Student: The target is a methyl-accepting chemotaxis protein from Comamonas, possibly just one domain of it: MEEVSALVQTMYQSSQQMGQIIATIESIAFQTNILALNASVEAARAGEQGRGFAVVAGEVRALAQRSAQAAGEIRQLIATTSGQIEQSARHMQQASQTIQQVVASVTDVSQLLQDVTTAADAQSQGIAQVNDALHDLDTVTQDNAQLAEVSAQSAHHMDAHAGILRRTLDICRL

The starting design is a 65-residue minibinder: HSLSPESLKKVEKYVKILEDSYSSDEVMQYLILAVLEGELTPEEAFNVLMQIFEKRYLKKKKNNQ

Folding the sequences together gives this model.
Amino acid sequence: MEEVSALVQTMYQSSQQMGQIIATIESIAFQTNILALNASVEAARAGEQGRGFAVVAGEVRALAQRSAQAAGEIRQLIATTSGQIEQSARHMQQASQTIQQVVASVTDVSQLLQDVTTAADAQSQGIAQVNDALHDLDTVTQDNAQLAEVSAQSAHHMDAHAGILRRTLDICRL
Amino acid sequence: HSLSPESLKKVEKYVKILEDSYSSDEVMQYLILAVLEGELTPEEAFNVLMQIFEKRYLKKKKNNQ
Repeated sequence: MEEVSALVQTMYQSSQQMGQIIATIESIAFQTNILALNASVEAARAGEQGRGFAVVAGEVRALAQRSAQAAGEIRQLIATTSGQIEQSARHMQQASQTIQQVVASVTDVSQLLQDVTTAADAQSQGIAQVNDALHDLDTVTQDNAQLAEVSAQSAHHMDAHAGILRRTLDICRL
Repeated sequence: HSLSPESLKKVEKYVKILEDSYSSDEVMQYLILAVLEGELTPEEAFNVLMQIFEKRYLKKKKNNQ
């Protein structure tokens, strides 16, 4: 953007310099026109002997007038070009502002992606903790199954023992 | 009006360069540039123009006779 702004500045300065040059050219054409007019007057004062000189002075005057008209047309073109340079500068400034907004938006997206990464890491740690808890629960479930088996065996032994005790008491009756 | 001997030499130089090879518009363009660059005064450039156009006028007059 800085290089483009410098180019537009250079173009504007060149346009202004051309305007100054063309104004000087217009002035030279006008001076030639006046000199030719004066030559025509001098030719008229010479009468018959000045007739050829008068024709030549008229032709030079016509040429000076065409040159002034051409310079004026170039001056108009330079003015139009200067306006186009200014419009281009305004469009470039607007584009620069839009690009700055795009850069800011990209920066925001980059930060959001970083936040998402951080949240994903926290979720991964939480999933690991859930997995650990599931392993602990599995262990407790296995321990409970073992305890239930041991308890069932103990109840079986006590029932058998009560039966033996009852039979012993029956023998003693006596 | 009379030009200095130095101005007359300049005028003769430019007349010789421009007299046969260039259109009237091209001659004017060349002389405007010469004045802009400071090589000729407006009066010197005018004299060059007058001499070139006079030579062309006389040439045309001979051809018509």

Where do they meet?

Tutor: On a largely hydrophobic, helical surface spanning target residues Ile21 to Ala39 and Gly52 to Ser67. The binder's second helix presents Met28, Ile32, Val35 and Leu36, plus a salt bridge from Asp25 to target Arg66. Its third helix adds Pro42, Phe46, Leu49, Met50, Phe53, Glu54 and Tyr57. All structures and binding changes here are computed predictions, not observations.

Student: With that design as the baseline, what does the substitution E54R do?

Tutor: It is predicted to be harmful. Binder Glu54, in the third helix, rests against target Val56, but the arginine variant has no reliable docked position. A longer, positive side chain may be unwelcome here, though that contact does not show why.

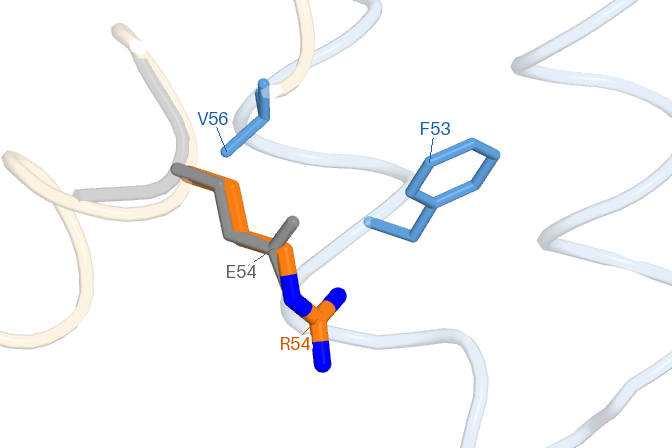
E54R near target Phe53 and Val56, with the old side chain gray, the new one orange and target residues blue. Throughout, dashed lines are the polar contacts of just the one model drawn; the description keeps to bonds found in a majority of the models.

Student: How about S24F, in the second helix?

Tutor: The variant is predicted to bind far more weakly. Binder Ser24 only grazes target Leu63, and with phenylalanine the complex becomes uncertain. The ring may be too bulky for this spot beside the salt bridge.

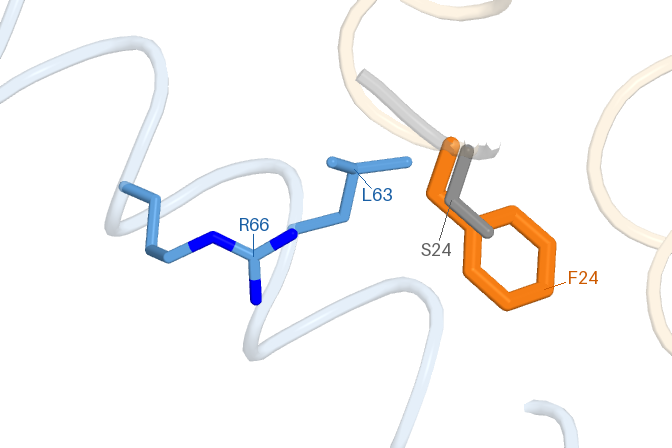
S24F laid onto the baseline pose, with target Leu63 and Arg66.

Student: What happens with F53W?

Tutor: It is expected to reduce affinity sharply. Binder Phe53 lies against target Glu59, Val60 and Leu63. Tryptophan yields no dependable arrangement, perhaps because its double ring outgrows the space.

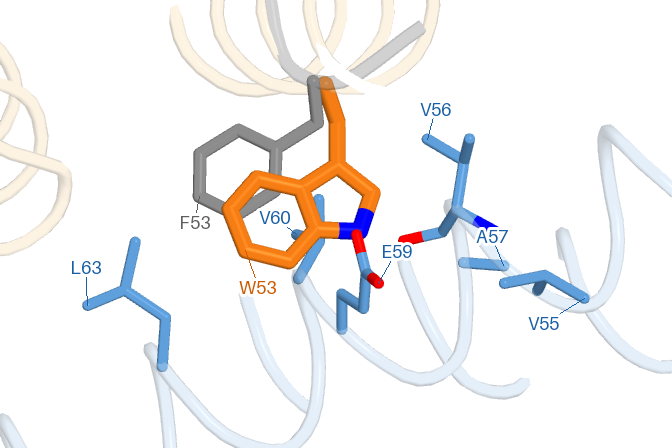
F53W overlaid on the baseline pose, with target Glu59, Val60, Leu63 and their neighbors.

Student: And D25G?

Tutor: That scores far below the baseline. Glycine cannot replace binder Asp25 in the salt bridge with target Arg66, and its flexibility tends to loosen helices. Either could explain why the binder no longer finds a clear position.

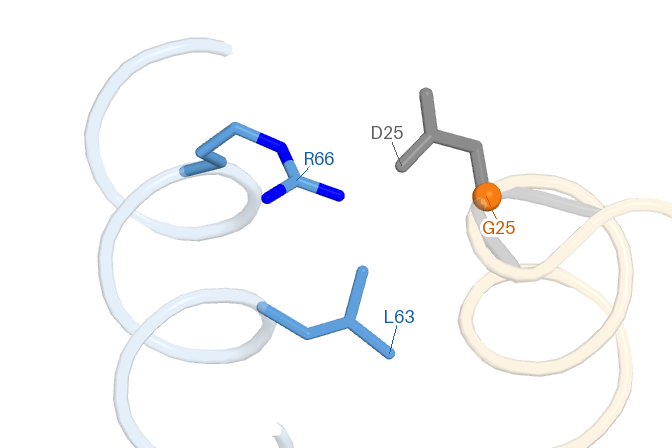
D25G placed on the baseline pose, with target Leu63 and Arg66.

Student: What about S24W+D25I?

Tutor: The pair makes a much poorer predicted binder. It puts a large ring near target Leu63 and removes the charge that pairs with target Arg66. The docking becomes unreliable, and either substitution could be responsible.

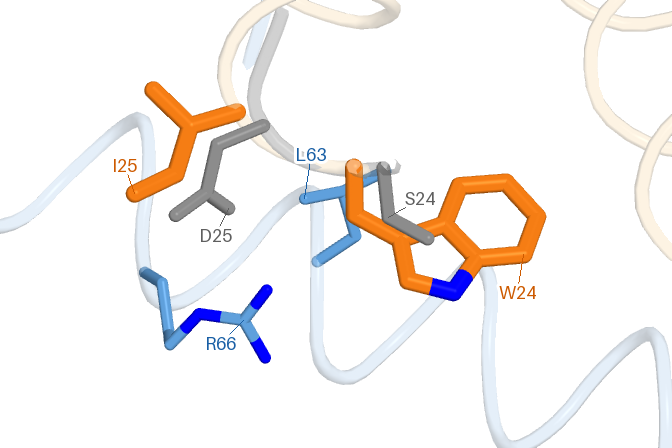
S24W+D25I superimposed on the baseline pose, with target Leu63 and Arg66.

Student: How does L49P fare?

Tutor: It is predicted to be very harmful. Binder Leu49 meets target Val60 from within the third helix, and no convincing complex remains with proline. Proline has less reach and lacks the backbone hydrogen a helix needs, so both packing and fold may suffer.

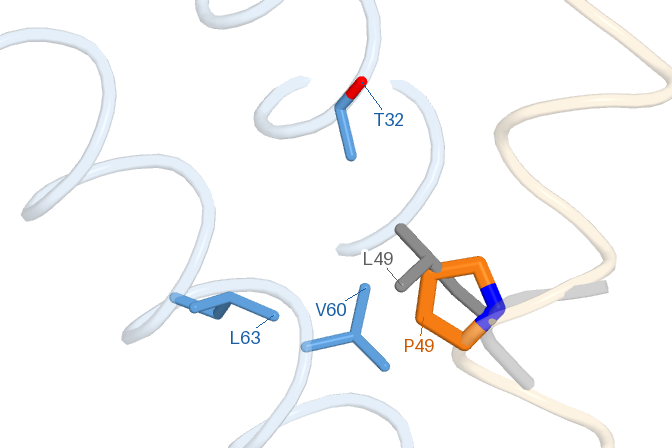
L49P laid onto the baseline pose, with target Thr32, Val60 and Leu63.

Student: What does F53L+Y57F give?

Tutor: A poorer predicted binder. Leucine shrinks the side chain facing target Glu59, Val60 and Leu63, while phenylalanine drops the hydroxyl from the ring covering target Gly52, Val55 and Val56. The resulting geometry is uncertain, and this step cannot separate the two effects.

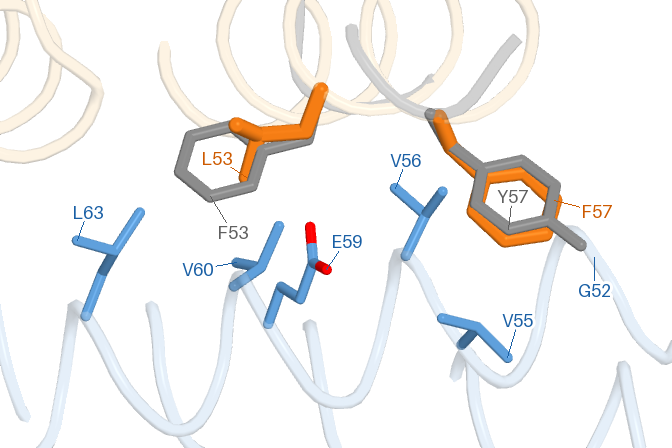
F53L+Y57F with target Gly52, Val55, Val56, Glu59, Val60 and Leu63.

Student: What of K60R, late in the third helix?

Tutor: It is expected to enhance affinity, and it becomes the baseline. Binder Lys60 has no lasting contact with the target, whereas Arg60 forms a salt bridge with target Glu59. Both are positive, but arginine's longer reach and broad guanidinium group probably engage the carboxylate more readily.

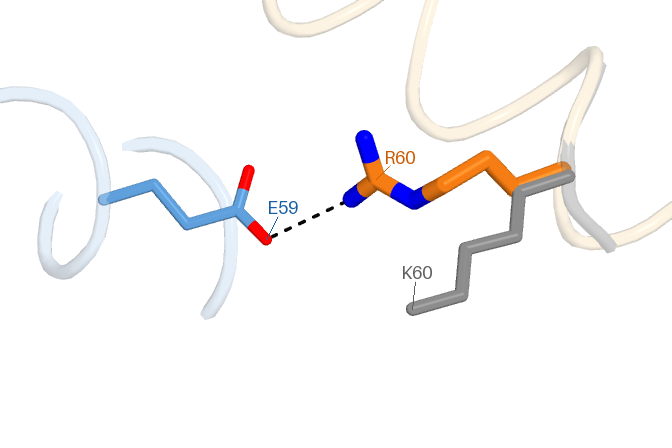
K60R with target Glu59.

Student: From that baseline, how does Y57K do?

Tutor: It scores far lower. Binder Tyr57 spreads over target Gly52, Val55 and Val56, and the lysine variant cannot be placed with confidence. A flexible, charged chain is presumably a poor cover for that nonpolar patch.

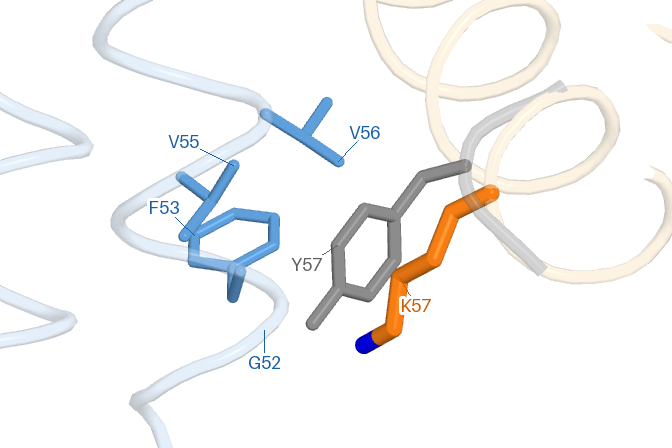
Y57K overlaid on the baseline pose, with target Gly52, Phe53, Val55 and Val56.

Student: And E43W, early in the same helix?

Tutor: This variant is predicted to bind more weakly. Binder Glu43 just brushes target Leu35, while tryptophan settles against it, so the contacts do not explain the loss. Added packing need not improve a design.

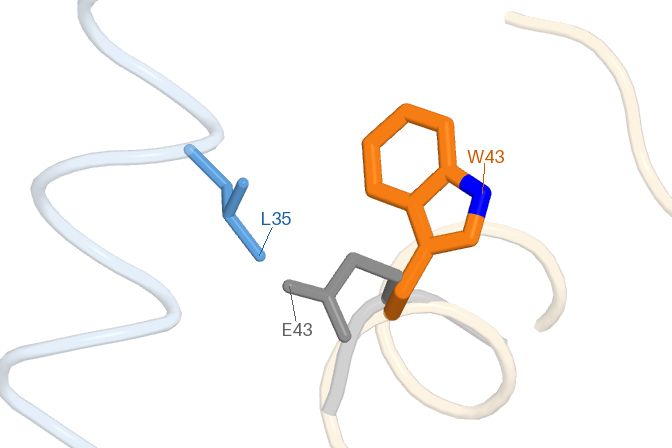
E43W with target Leu35.

Student: What does S24I do?

Tutor: It is expected to reduce affinity greatly. Isoleucine might seem a natural partner for target Leu63, which the serine hardly reaches, yet no trustworthy complex emerges. Even a nonaromatic hydrophobic side chain may crowd this position.

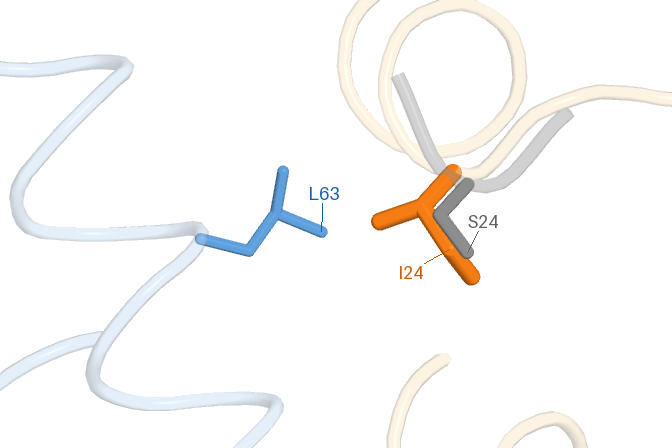
S24I placed on the baseline pose, with target Leu63.

Student: How about E54Q+R60A?

Tutor: Together they score far below the baseline, and the binder's placement is unresolved. Glutamine neutralizes the residue beside target Val56, and alanine removes the salt bridge to target Glu59. The lost bridge is a plausible cause, but the pair cannot establish that.

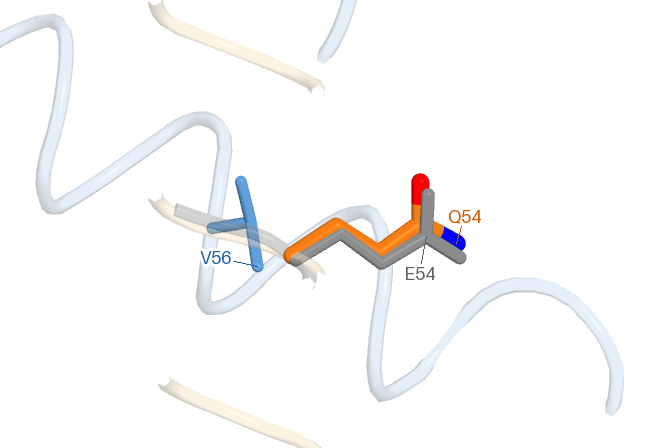
The E54Q substitution of this pair, with target Val56.

Student: What about R60I alone?

Tutor: It is predicted to be very harmful. Isoleucine offers target Glu59 no complementary charge, and the docking again becomes doubtful. This single change supports the inference that binder position 60 needs a long, positive side chain.

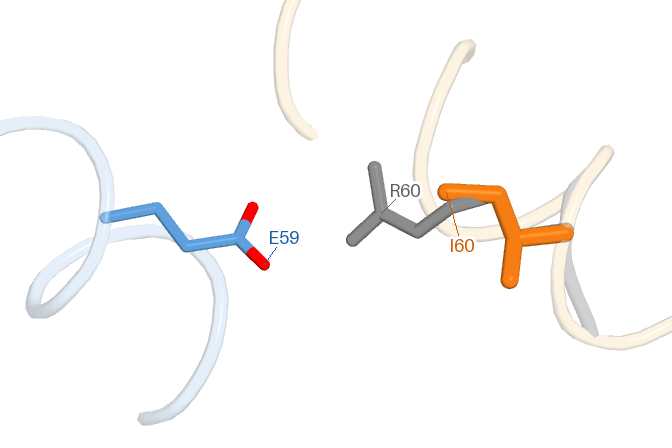
R60I superimposed on the baseline pose, with target Glu59.

Student: What comes of V35A+L49Q?

Tutor: A much poorer predicted binder, with no well-defined complex. Alanine trims binder Val35, which touches target Ile28, and glutamine brings a polar amide toward target Val60. Both could weaken hydrophobic packing, in unknown proportions.

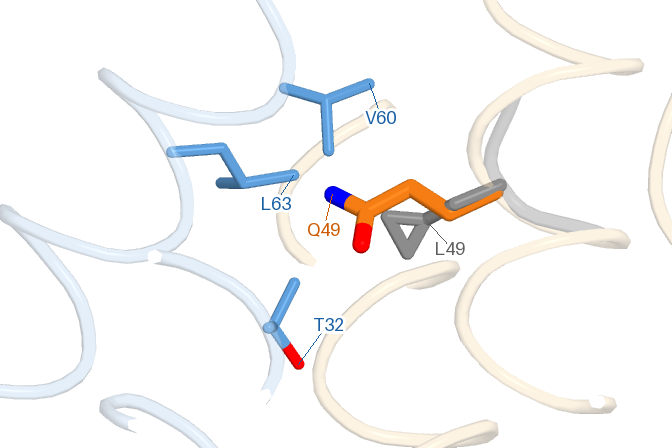
The L49Q substitution laid onto the baseline pose, with target Thr32, Val60 and Leu63.

Student: And L49V?

Tutor: Predicted binding is far weaker. Valine is hydrophobic, but it is shorter than the leucine that reaches target Val60 and less suited to a helix. The variant has no secure position on the target, suggesting that leucine's shape matters as well as its greasiness.

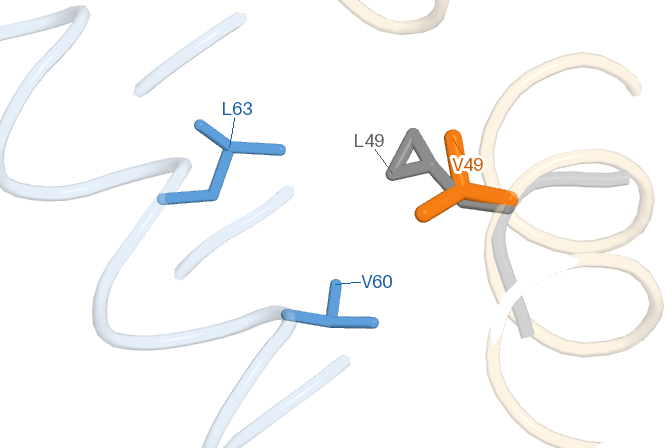
L49V with target Val60 and Leu63.

Student: How does S24V turn out?

Tutor: It falls far below the baseline in the predictions. Even this modest enlargement of the serine near target Leu63 leaves the docking uncertain. Alongside phenylalanine and isoleucine, it suggests a need for small size, the hydroxyl, or both.

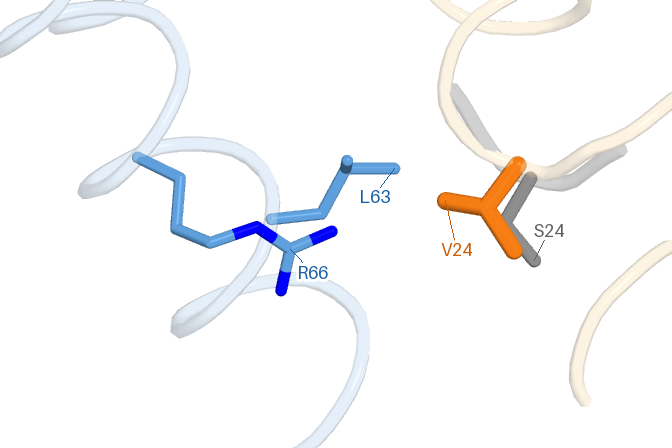
S24V overlaid on the baseline pose, with target Leu63 and Arg66.

Student: What is the result of N47A+F53L?

Tutor: The pair is predicted to bind more tightly, and both substitutions join the baseline. Binder position 47 makes no steady target contact before or after, though alanine may stabilize the third helix. Binder Leu53 keeps target Glu59 and Val60 but gives up Leu63, which binder Ser24 now meets more fully. Binder Met28 trades target Ser67 for Ala64, and binder Glu54 loses target Val56.

This suggests a small resettling of the interface. Neither substitution can take the credit alone, particularly since F53L scores lower when paired with Y57F on the starting design.

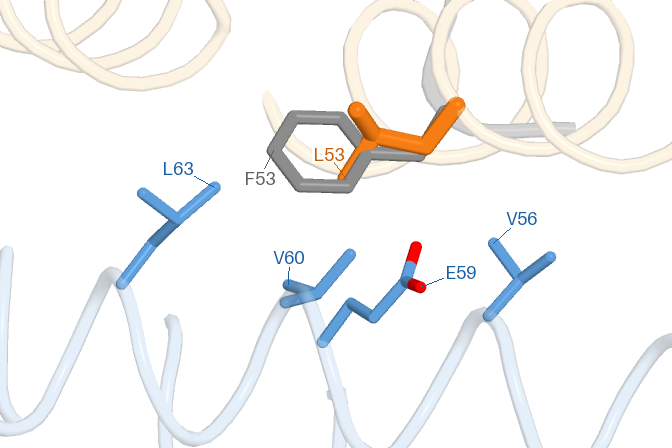
The F53L substitution of this pair, with target Val56, Glu59, Val60 and Leu63.

Student: What does P42V do, at the start of the third helix?

Tutor: It is predicted to be helpful and is carried forward. Binder Pro42 touches target Gln31; valine keeps that contact and also reaches target Ile28. Its branched methyl groups probably extend the hydrophobic patch that binder Ile32 and Val35 already form there.

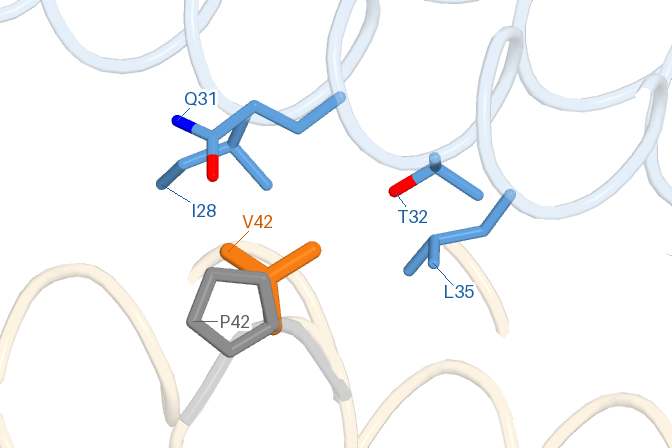
P42V with target Ile28, Gln31, Thr32 and Leu35.

Student: And E54G?

Tutor: It is predicted to be harmless, scoring about the same, so the baseline keeps glutamate. Binder Glu54 is back against target Val56 in this baseline, and glycine leaves only a faint touch. That packing seems to contribute little, so the earlier cost of arginine more likely reflects what arginine adds.

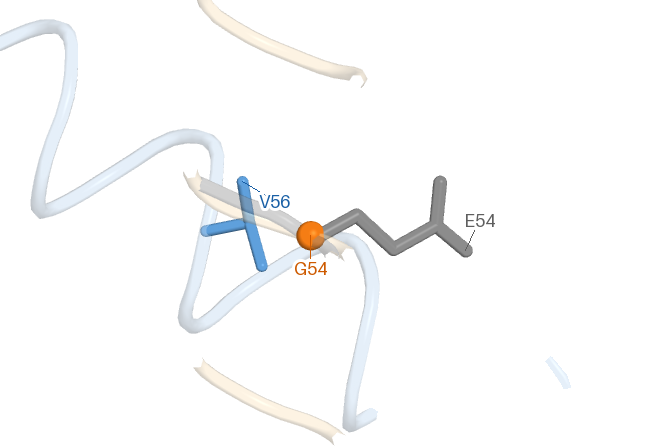
E54G with target Val56.

Student: Which design is best overall?

Tutor: The one carrying P42V+N47A+F53L+K60R, a far better predicted binder than the start, with a confidently modelled interface: HSLSPESLKKVEKYVKILEDSYSSDEVMQYLILAVLEGELTVEEAFAVLMQILEKRYLKRKKNNQ

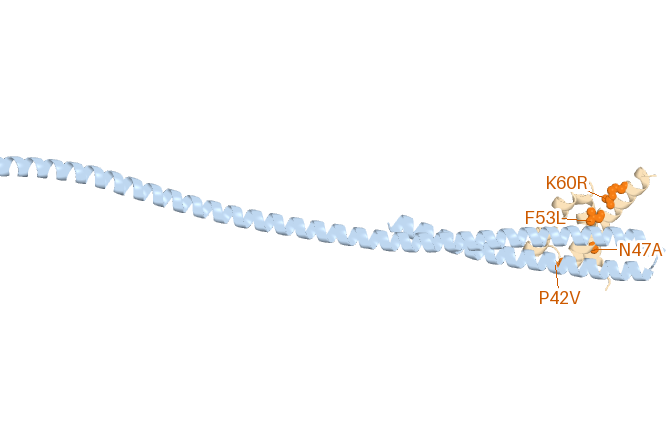
The final complex, with the target pale blue, the binder pale orange and side chains that differ from the start as orange spheres.

Student: So what does this target want from a binder?

Tutor: The predictions favor a fitted hydrophobic face flanked by two salt bridges: binder Asp25 to target Arg66, and binder Arg60 to target Glu59. Between them, they favor leucine at binder position 49 against target Val60 and Leu63, and tyrosine at 57 over target Gly52, Val55 and Val56. Valine suits binder position 42 beside target Ile28, and leucine suits 53, at least with Ala47. Binder Met28, Ile32, Val35, Leu36, Phe46 and Met50 supply further packing, though none is varied alone. Binder Ser24 is best left small and polar, while position 54 tolerates glycine.

The predictions argue against breaking either salt bridge, and against these binder choices: larger hydrophobic residues at 24, tryptophan at 43 or 53, proline or valine at 49, arginine at 54 and lysine at 57.